The binder covers a patch of strands and loops on human Neuralized-like protein 4 (NEURL4), where exposed hydrophobic side chains lie beside small polar residues and a glutamate.

Target sequence: TLEFLENHGKNILLSNGNRTATRVASYNQGIVVINQPLVPQLLVQVRIDFLNRQWTSSLVLGVITCAPERLNFPASACALKRAAWLLRGRGVFHNGLKICEKFGPNLDTCPEGTILGLRLDSSGGLHLHVNGVDQGVAVPDVPQPCHALVDLYGQCEQVTIVNP

The starting design, a helical minibinder of 93 residues: SDALRLFFEARRIIEEGGDPEEALKKAKEAFELFIKEGNLEFAAFTAVVIVELLKKLGKDPEEIKKWIEIAIELAEKAGNELLVRIARKLEKE

The predicted pose of the binder on its target:
Amino acid sequence: TLEFLENHGKNILLSNGNRTATRVASYNQGIVVINQPLVPQLLVQVRIDFLNRQWTSSLVLGVITCAPERLNFPASACALKRAAWLLRGRGVFHNGLKICEKFGPNLDTCPEGTILGLRLDSSGGLHLHVNGVDQGVAVPDVPQPCHALVDLYGQCEQVTIVNP
Amino acid sequence: SDALRLFFEARRIIEEGGDPEEALKKAKEAFELFIKEGNLEFAAFTAVVIVELLKKLGKDPEEIKKWIEIAIELAEKAGNELLVRIARKLEKE
């Protein structure tokens, strides 16, 4: 079953059989990783359960291609300088460098209840889904194996893994 | 949920240097709602926050001890080993 790994940001409390992640302090230290690597038949989905709109920025969604079980996470996902492809706001970032200005919807404006999904296509393209709708290829060629990552940053205080 | 909103209100007061008595009131309200909801993990973590506030306010050591015991019991009932470790750390302080 899909769960968040026990190795996570220090401000995260896992609950609901490790399927719900809550950032219980501050605005950062909220990185979580899904326990199984992405494969073409796997759609990983999380629902935004709780937001605090006093912050300007919200969650970051993406993948890492290094082994996550013993990784030391930085305070925010955007500080990952290796093995990371991230969606933040409208942008796509690789190892801290913006590689696309505008892809899909603005993650900073997604309301509570939004279901965000990640999957690989057969060519290694990373797709974003929003409420069941494929937004297309965000990253055309992601090395495998890779794991889905969510950074409960700023506005985003809780997410839950949901089945497609 | 109402419980999570109260919990986060208490956390924001603490983090912004606000009135710990107000934070304590909100944390206790959140705790009661988490119990009613059966959310043992958040009830346990909220009890930890309550202990921290009681210590900051210089409250009765017996009241603090009671809340530590509540936090440990709920964390154990939830089967959450990280929360048990967090709560037991409070005994050593």

All structures here are computed rather than measured, so every effect on binding is a prediction too.

At the start, binder helices 3 and 5 cover the target's Leu13, helices 1 and 3 share its Val24, and helix 1 reaches its Phe50 and Glu157. Each variant makes swaps in the working design, the best binder so far.

Is F45Y+E81K expected to increase affinity? Binder Phe45, on helix 3, rests against target Leu13 and Val24; Glu81, on helix 5, makes no steady contact.

Result: Yes, an increase is expected, and both swaps are kept. Tyr45 covers the same pair and Lys81 stays free, so the contacts do not reveal whether the hydroxyl or the charge reversal helps.

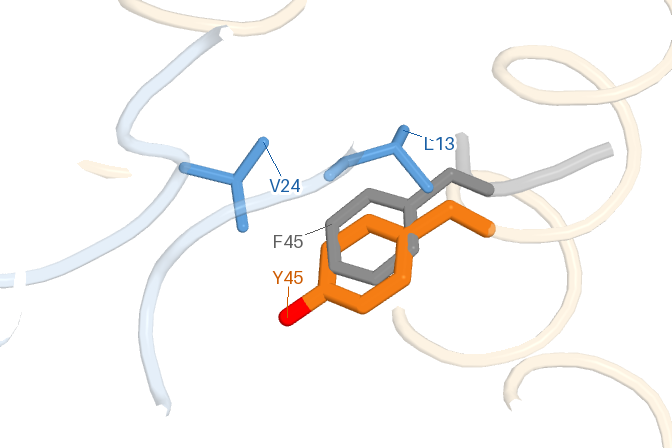
F45Y beside target Leu13 and Val24, with the old side chain gray, the new one orange and target residues blue. These views use one predicted model apiece and draw its polar contacts as dashes; the discussion ignores those that don't recur across predictions.

Does predicted binding go up, down or stay flat with Y45F+L83F? Binder Tyr45 touches target Leu13 and Val24, and Leu83 meets Leu13 from helix 5.

Result: Far down, with no reliable placement of the binder. The starting design accommodates Phe45, so the likelier trouble is a rigid ring crowding position 83.

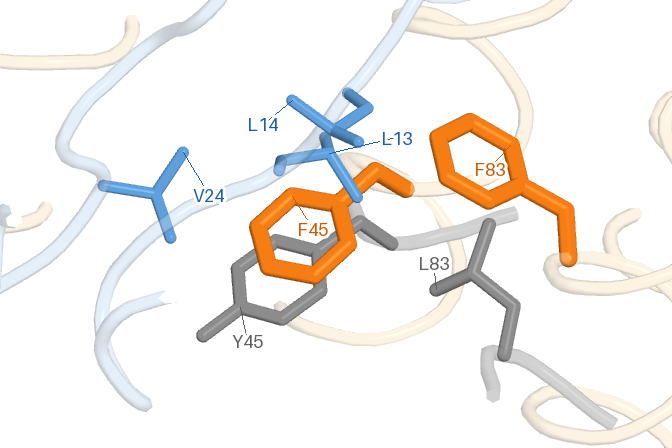
Y45F+L83F with target Leu13, Leu14 and Val24.

Does Y45W, replacing the binder's tyrosine over target Leu13 and Val24, leave modelled binding better or worse?

Result: Much worse, and the binder's position becomes uncertain. Tryptophan's double ring is probably too large for a space that accepts phenylalanine or tyrosine.

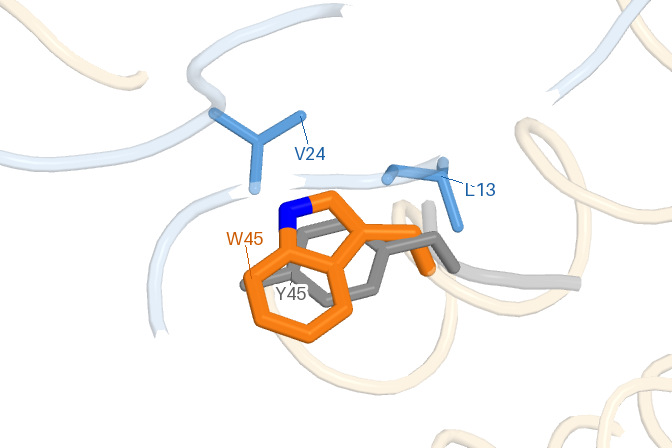
Y45W with target Leu13 and Val24.

Is F7L+Y45F worth pursuing for binding? Binder Phe7, on helix 1, leans on target Val24, which Tyr45 covers along with Leu13.

Result: No, predicted binding is far worse, and no convincing complex forms. Losing the ring at position 7 may loosen the packing around Val24, though neither swap is isolated.

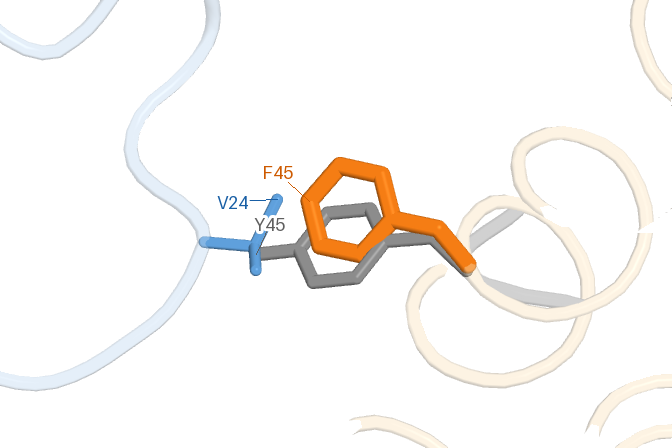
Y45F near target Val24, with the earlier binder superimposed on the variant.

Up, down or flat: computed binding after Y45F+L82Y+R85E? Binder Tyr45 sits on target Leu13 and Val24; on helix 5, Leu82 grazes target His8 and Arg85 has no steady partner.

Result: Flat, so the working design stands. Phe45 holds the same pair, Tyr82 only brushes target Lys10 and Ile12, and Glu85 stays free. The hydroxyl at position 45 appears dispensable here.

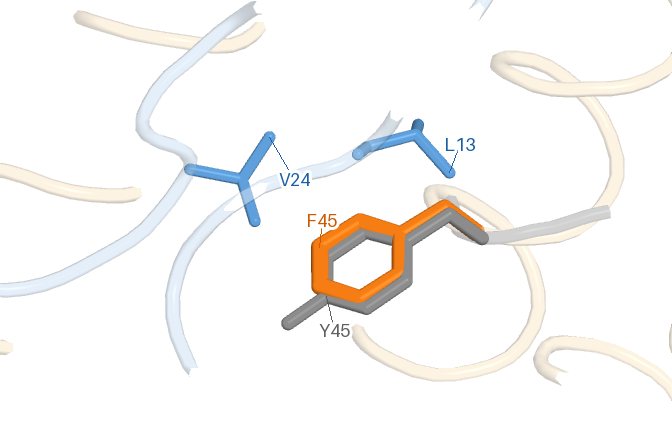
Y45F with target Leu13 and Val24.

Would Y45F+V49L disrupt binding? On binder helix 3, Tyr45 contacts target Leu13 and Val24, while Val49 makes no lasting contact.

Result: Yes, binding is predicted to weaken. Phe45 keeps both partners and Leu49 gains none, leaving the loss unexplained by contacts.

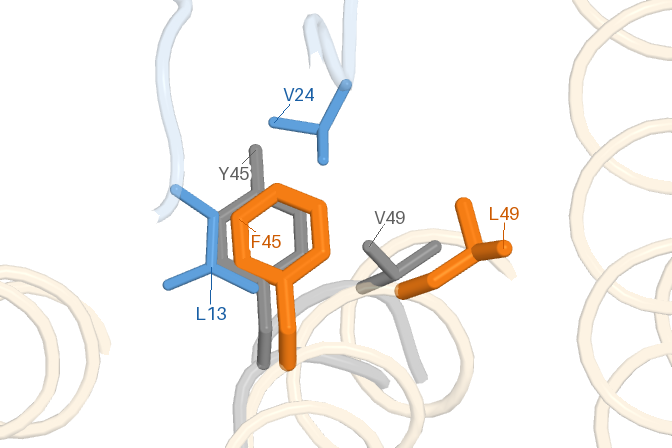
Y45F+V49L with target Leu13 and Val24.

Is L4F+Y45F+I86L expected to raise affinity? Binder Leu4, on helix 1, lies against target Phe50, and Tyr45 against Leu13 and Val24; Ile86, on helix 5, has no steady partner.

Result: Yes, a large increase is expected, and all three swaps carry forward. Phe4 and Phe45 inherit those contacts, and Leu86 makes none. Binder Phe42 gains target Ser15, while binder Phe7 leaves Val24 and Glu15 loses its hydrogen bond to the target's Ser26 backbone. Pairing the Phe4 and Phe50 rings may seat the binder better, but the credit belongs to the set.

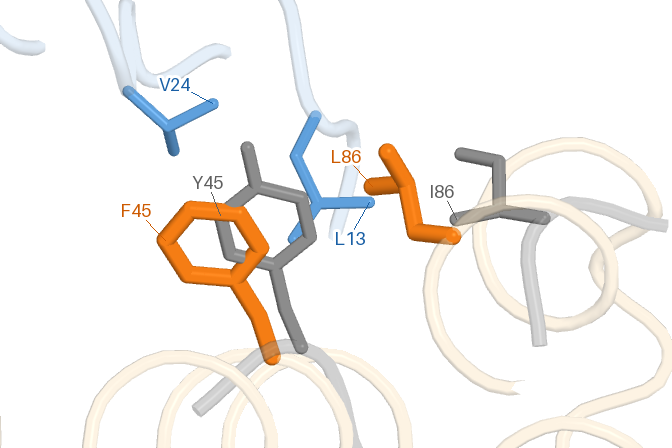
Y45F+I86L with target Leu13 and Val24.

Does R12Y+V49L+L82W send predicted binding up, down or leave it flat? Binder Arg12, on helix 1, touches target Asn52 and forms a salt bridge with Glu157; binder Val49 and Leu82 currently lack steady contacts.

Result: Sharply down, with no dependable bound arrangement. Tyrosine cannot make that salt bridge, a plausible cause, although V49L also appears in an earlier loss.

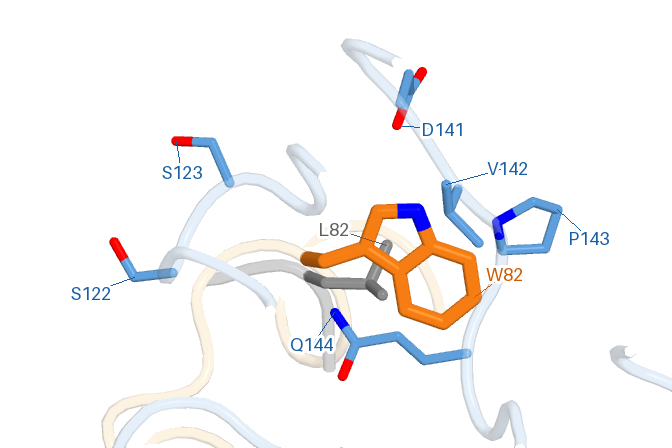
L82W with target Ser122, Ser123, Asp141, Val142, Pro143 and Gln144, the earlier binder overlaid on the variant.

Is modelled binding better or worse with F4L+R12Y+L86I? Binder Phe4 meets target Phe50, Arg12 engages target Asn52 and Glu157, and Leu86 has no stable contact.

Result: Far worse, and the docking is uncertain. Giving up both an aromatic contact and a salt bridge probably undermines the hold of helix 1.

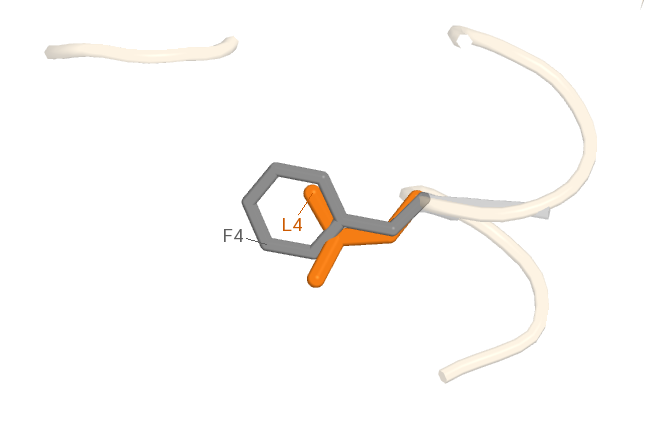
F4L with the earlier binder overlaid on the variant and no target residue near enough to draw.

Is F4L+F45L+L86I worth pursuing? Binder Phe4 covers target Phe50, Phe45 covers target Leu13 and Val24, and Leu86 has no partner.

Result: No, computed binding falls steeply, and the binder finds no clear seat even with Arg12 intact. Leucines may be too small to replace the two rings.

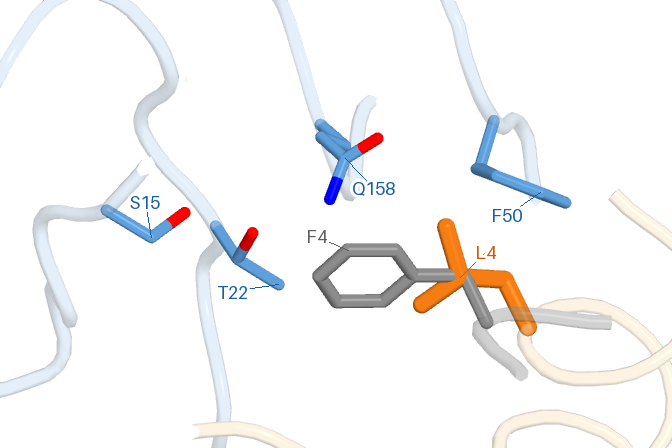
F4L with target Ser15, Thr22, Phe50 and Gln158.

Up, down or flat: predicted binding after R5Y+L82W+R85E? Binder Arg5, on helix 1, skims target Phe50, while Leu82 and Arg85 make no steady contact.

Result: Up, and all three join the working design. Tyr5 still only skims Phe50 and Glu85 stays free, but Trp82 reaches target Leu13 and binder Glu41 gains target Ser15. Fuller burial of Leu13 may contribute, though no swap is tested alone.

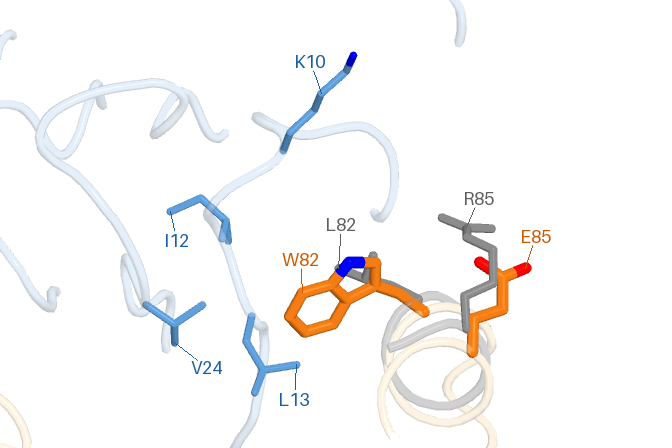
L82W+R85E with target Lys10, Ile12, Leu13 and Val24.

Would Y5R+E41N disrupt binding? Binder Tyr5 brushes target Phe50, and Glu41, on helix 3, rests on target Leu13 and Ser15.

Result: No, modelled binding looks undisturbed, and the working design stays. Arg5 still brushes Phe50. Asn41 keeps Leu13 and trades Ser15 for a hydrogen bond to the target's Leu14 backbone, while binder Glu15 nears the like-charged target Glu157. These changes may cancel out.

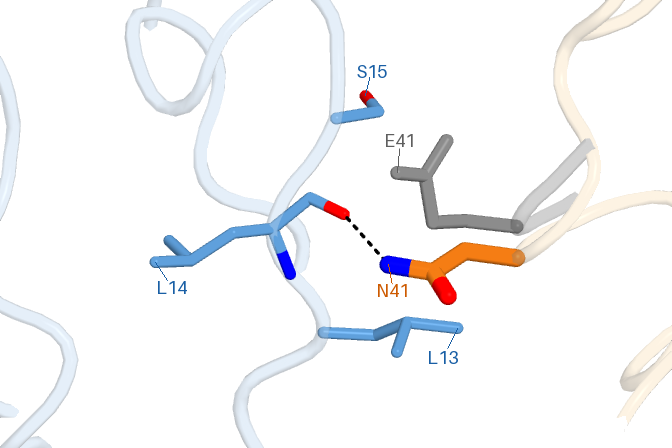
E41N with target Leu13, Leu14 and Ser15.

Is G17S+K25E expected to increase affinity? Neither Gly17, in a binder loop, nor Lys25, on helix 2, steadily touches the target.

Result: No; a decrease is expected. Neither new residue makes contact, but binder Glu41 loses target Ser15 and binder Glu15 approaches Glu157. The effect is presumably indirect, through loop shape or overall charge.

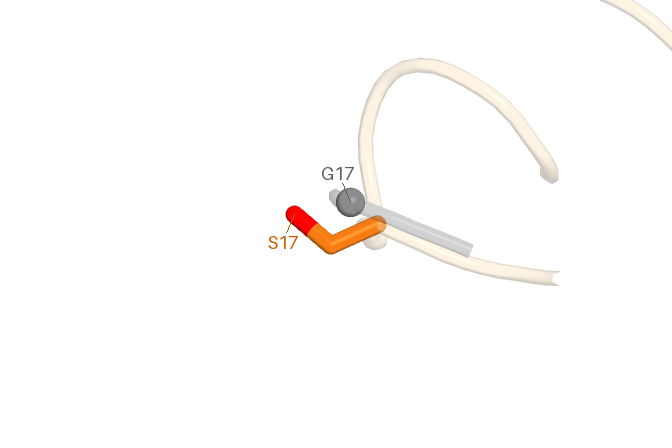
G17S, with no target residue close enough to show.

Does computed binding go up, down or stay flat with Y5R+E16R+L83I? Binder Tyr5 grazes target Phe50, Glu16 on helix 1 has no steady partner, and Leu83 presses on target Leu13.

Result: Down. The swapped positions keep their contact pattern, while again binder Glu41 loses Ser15 and Glu15 nears Glu157. Isoleucine branches closer to the backbone than leucine and may fit position 83 less well.

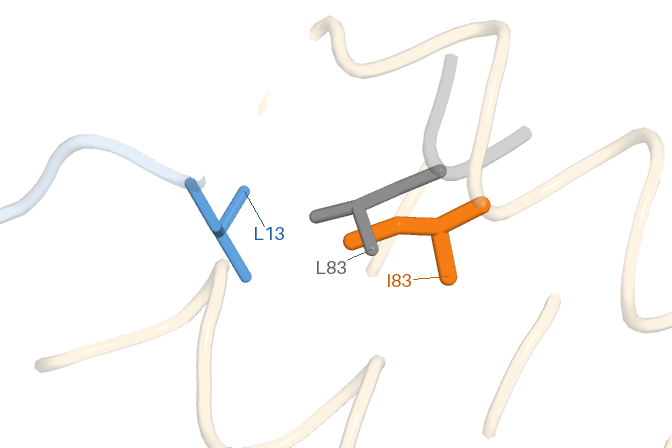
L83I with target Leu13.

Does E16R alone, at a binder position with no lasting target contact, leave predicted binding better or worse?

Result: Slightly better, and the swap is kept. Arg16 makes no steady contact either, and binder Glu15 sits close to target Glu157. Added positive charge may ease repulsion between those acids. This also makes E16R an unlikely cause of the previous loss.

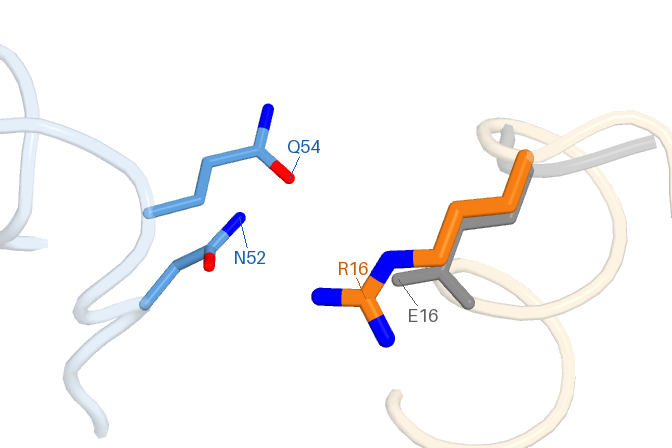
E16R with target Asn52 and Gln54.

Is Y5R+V48I+V49M worth pursuing? Binder Tyr5 lightly touches target Phe50; Val48 and Val49, on helix 3, have no steady target contacts.

Result: Not for binding, which is predicted to be about the same, so the swaps are dropped. Arg5 retains the light touch, and Ile48 and Met49 add nothing, consistent with an interface left largely alone.

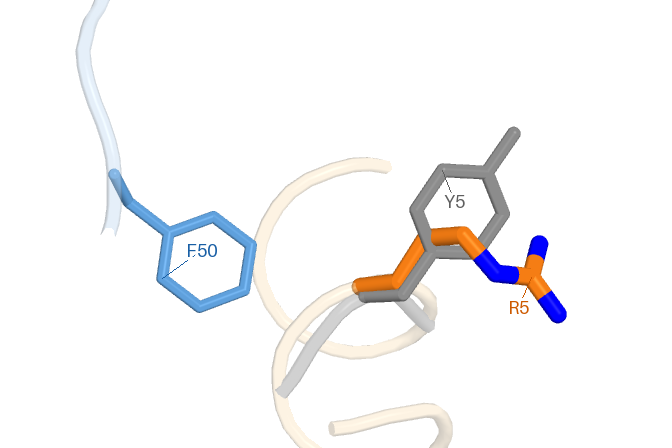
Y5R with target Phe50.

Up, down or flat: modelled binding after R11F? Binder Arg11, on helix 1, hydrogen-bonds to the backbones of target Arg23 and Ser26, lies against Val24 and forms a salt bridge with Glu157, while sitting near Arg23's positive charge.

Result: Far down. Phe11 merely grazes Val24. Binder Arg12 trades target Asn52 for a hydrogen bond to the Leu51 backbone, and binder Glu41 and Glu15 move away from Leu13 and Glu157, respectively. The likely cause is that a nonpolar ring cannot replace arginine's network of polar bonds.

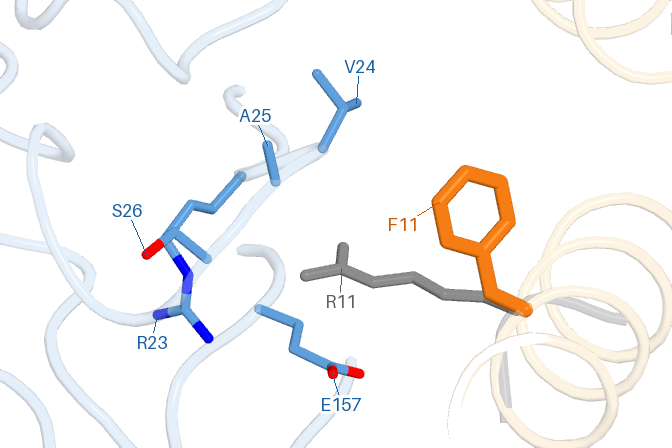
R11F with target Arg23, Val24, Ala25, Ser26 and Glu157.

The best design overall carries L4F+R5Y+E16R+E81K+L82W+R85E+I86L, with position 45 back to phenylalanine. It is predicted to bind far better than the start, through a confidently modelled interface.

Final sequence: SDAFYLFFEARRIIERGGDPEEALKKAKEAFELFIKEGNLEFAAFTAVVIVELLKKLGKDPEEIKKWIEIAIELAEKAGNKWLVELARKLEKE

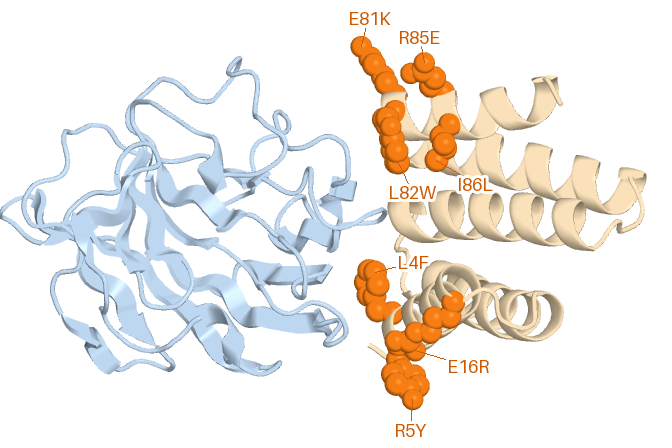
The whole final complex, with the target pale blue, the binder pale orange and side chains that differ from the start as orange spheres.

The predictions favor a binder that combines close hydrophobic packing with positive charge. Binder Phe42 and Phe45 cover target Leu13 and Val24, with Leu83 and Glu41 also meeting Leu13, while binder Phe4 and Phe8 bring aromatic rings to target Phe50. Binder Arg11 and Arg12 both pair with target Glu157, and Arg11, which also bonds to the target backbone, has the clearest individual support. Trp82 arrives in a favorable variant, but its Leu13 contact is not a steady feature of the final interface.

The predictions favor keeping arginine at binder position 11 and a single ring, phenylalanine or tyrosine, at 45, and they argue against R11F and tryptophan at 45. With less certainty, because these swaps come in combinations, they also discourage shrinking the rings at 4, 7 or 45 to leucine, placing tyrosine at 12 or leucine at 49, and exchanging Leu83 for phenylalanine or isoleucine.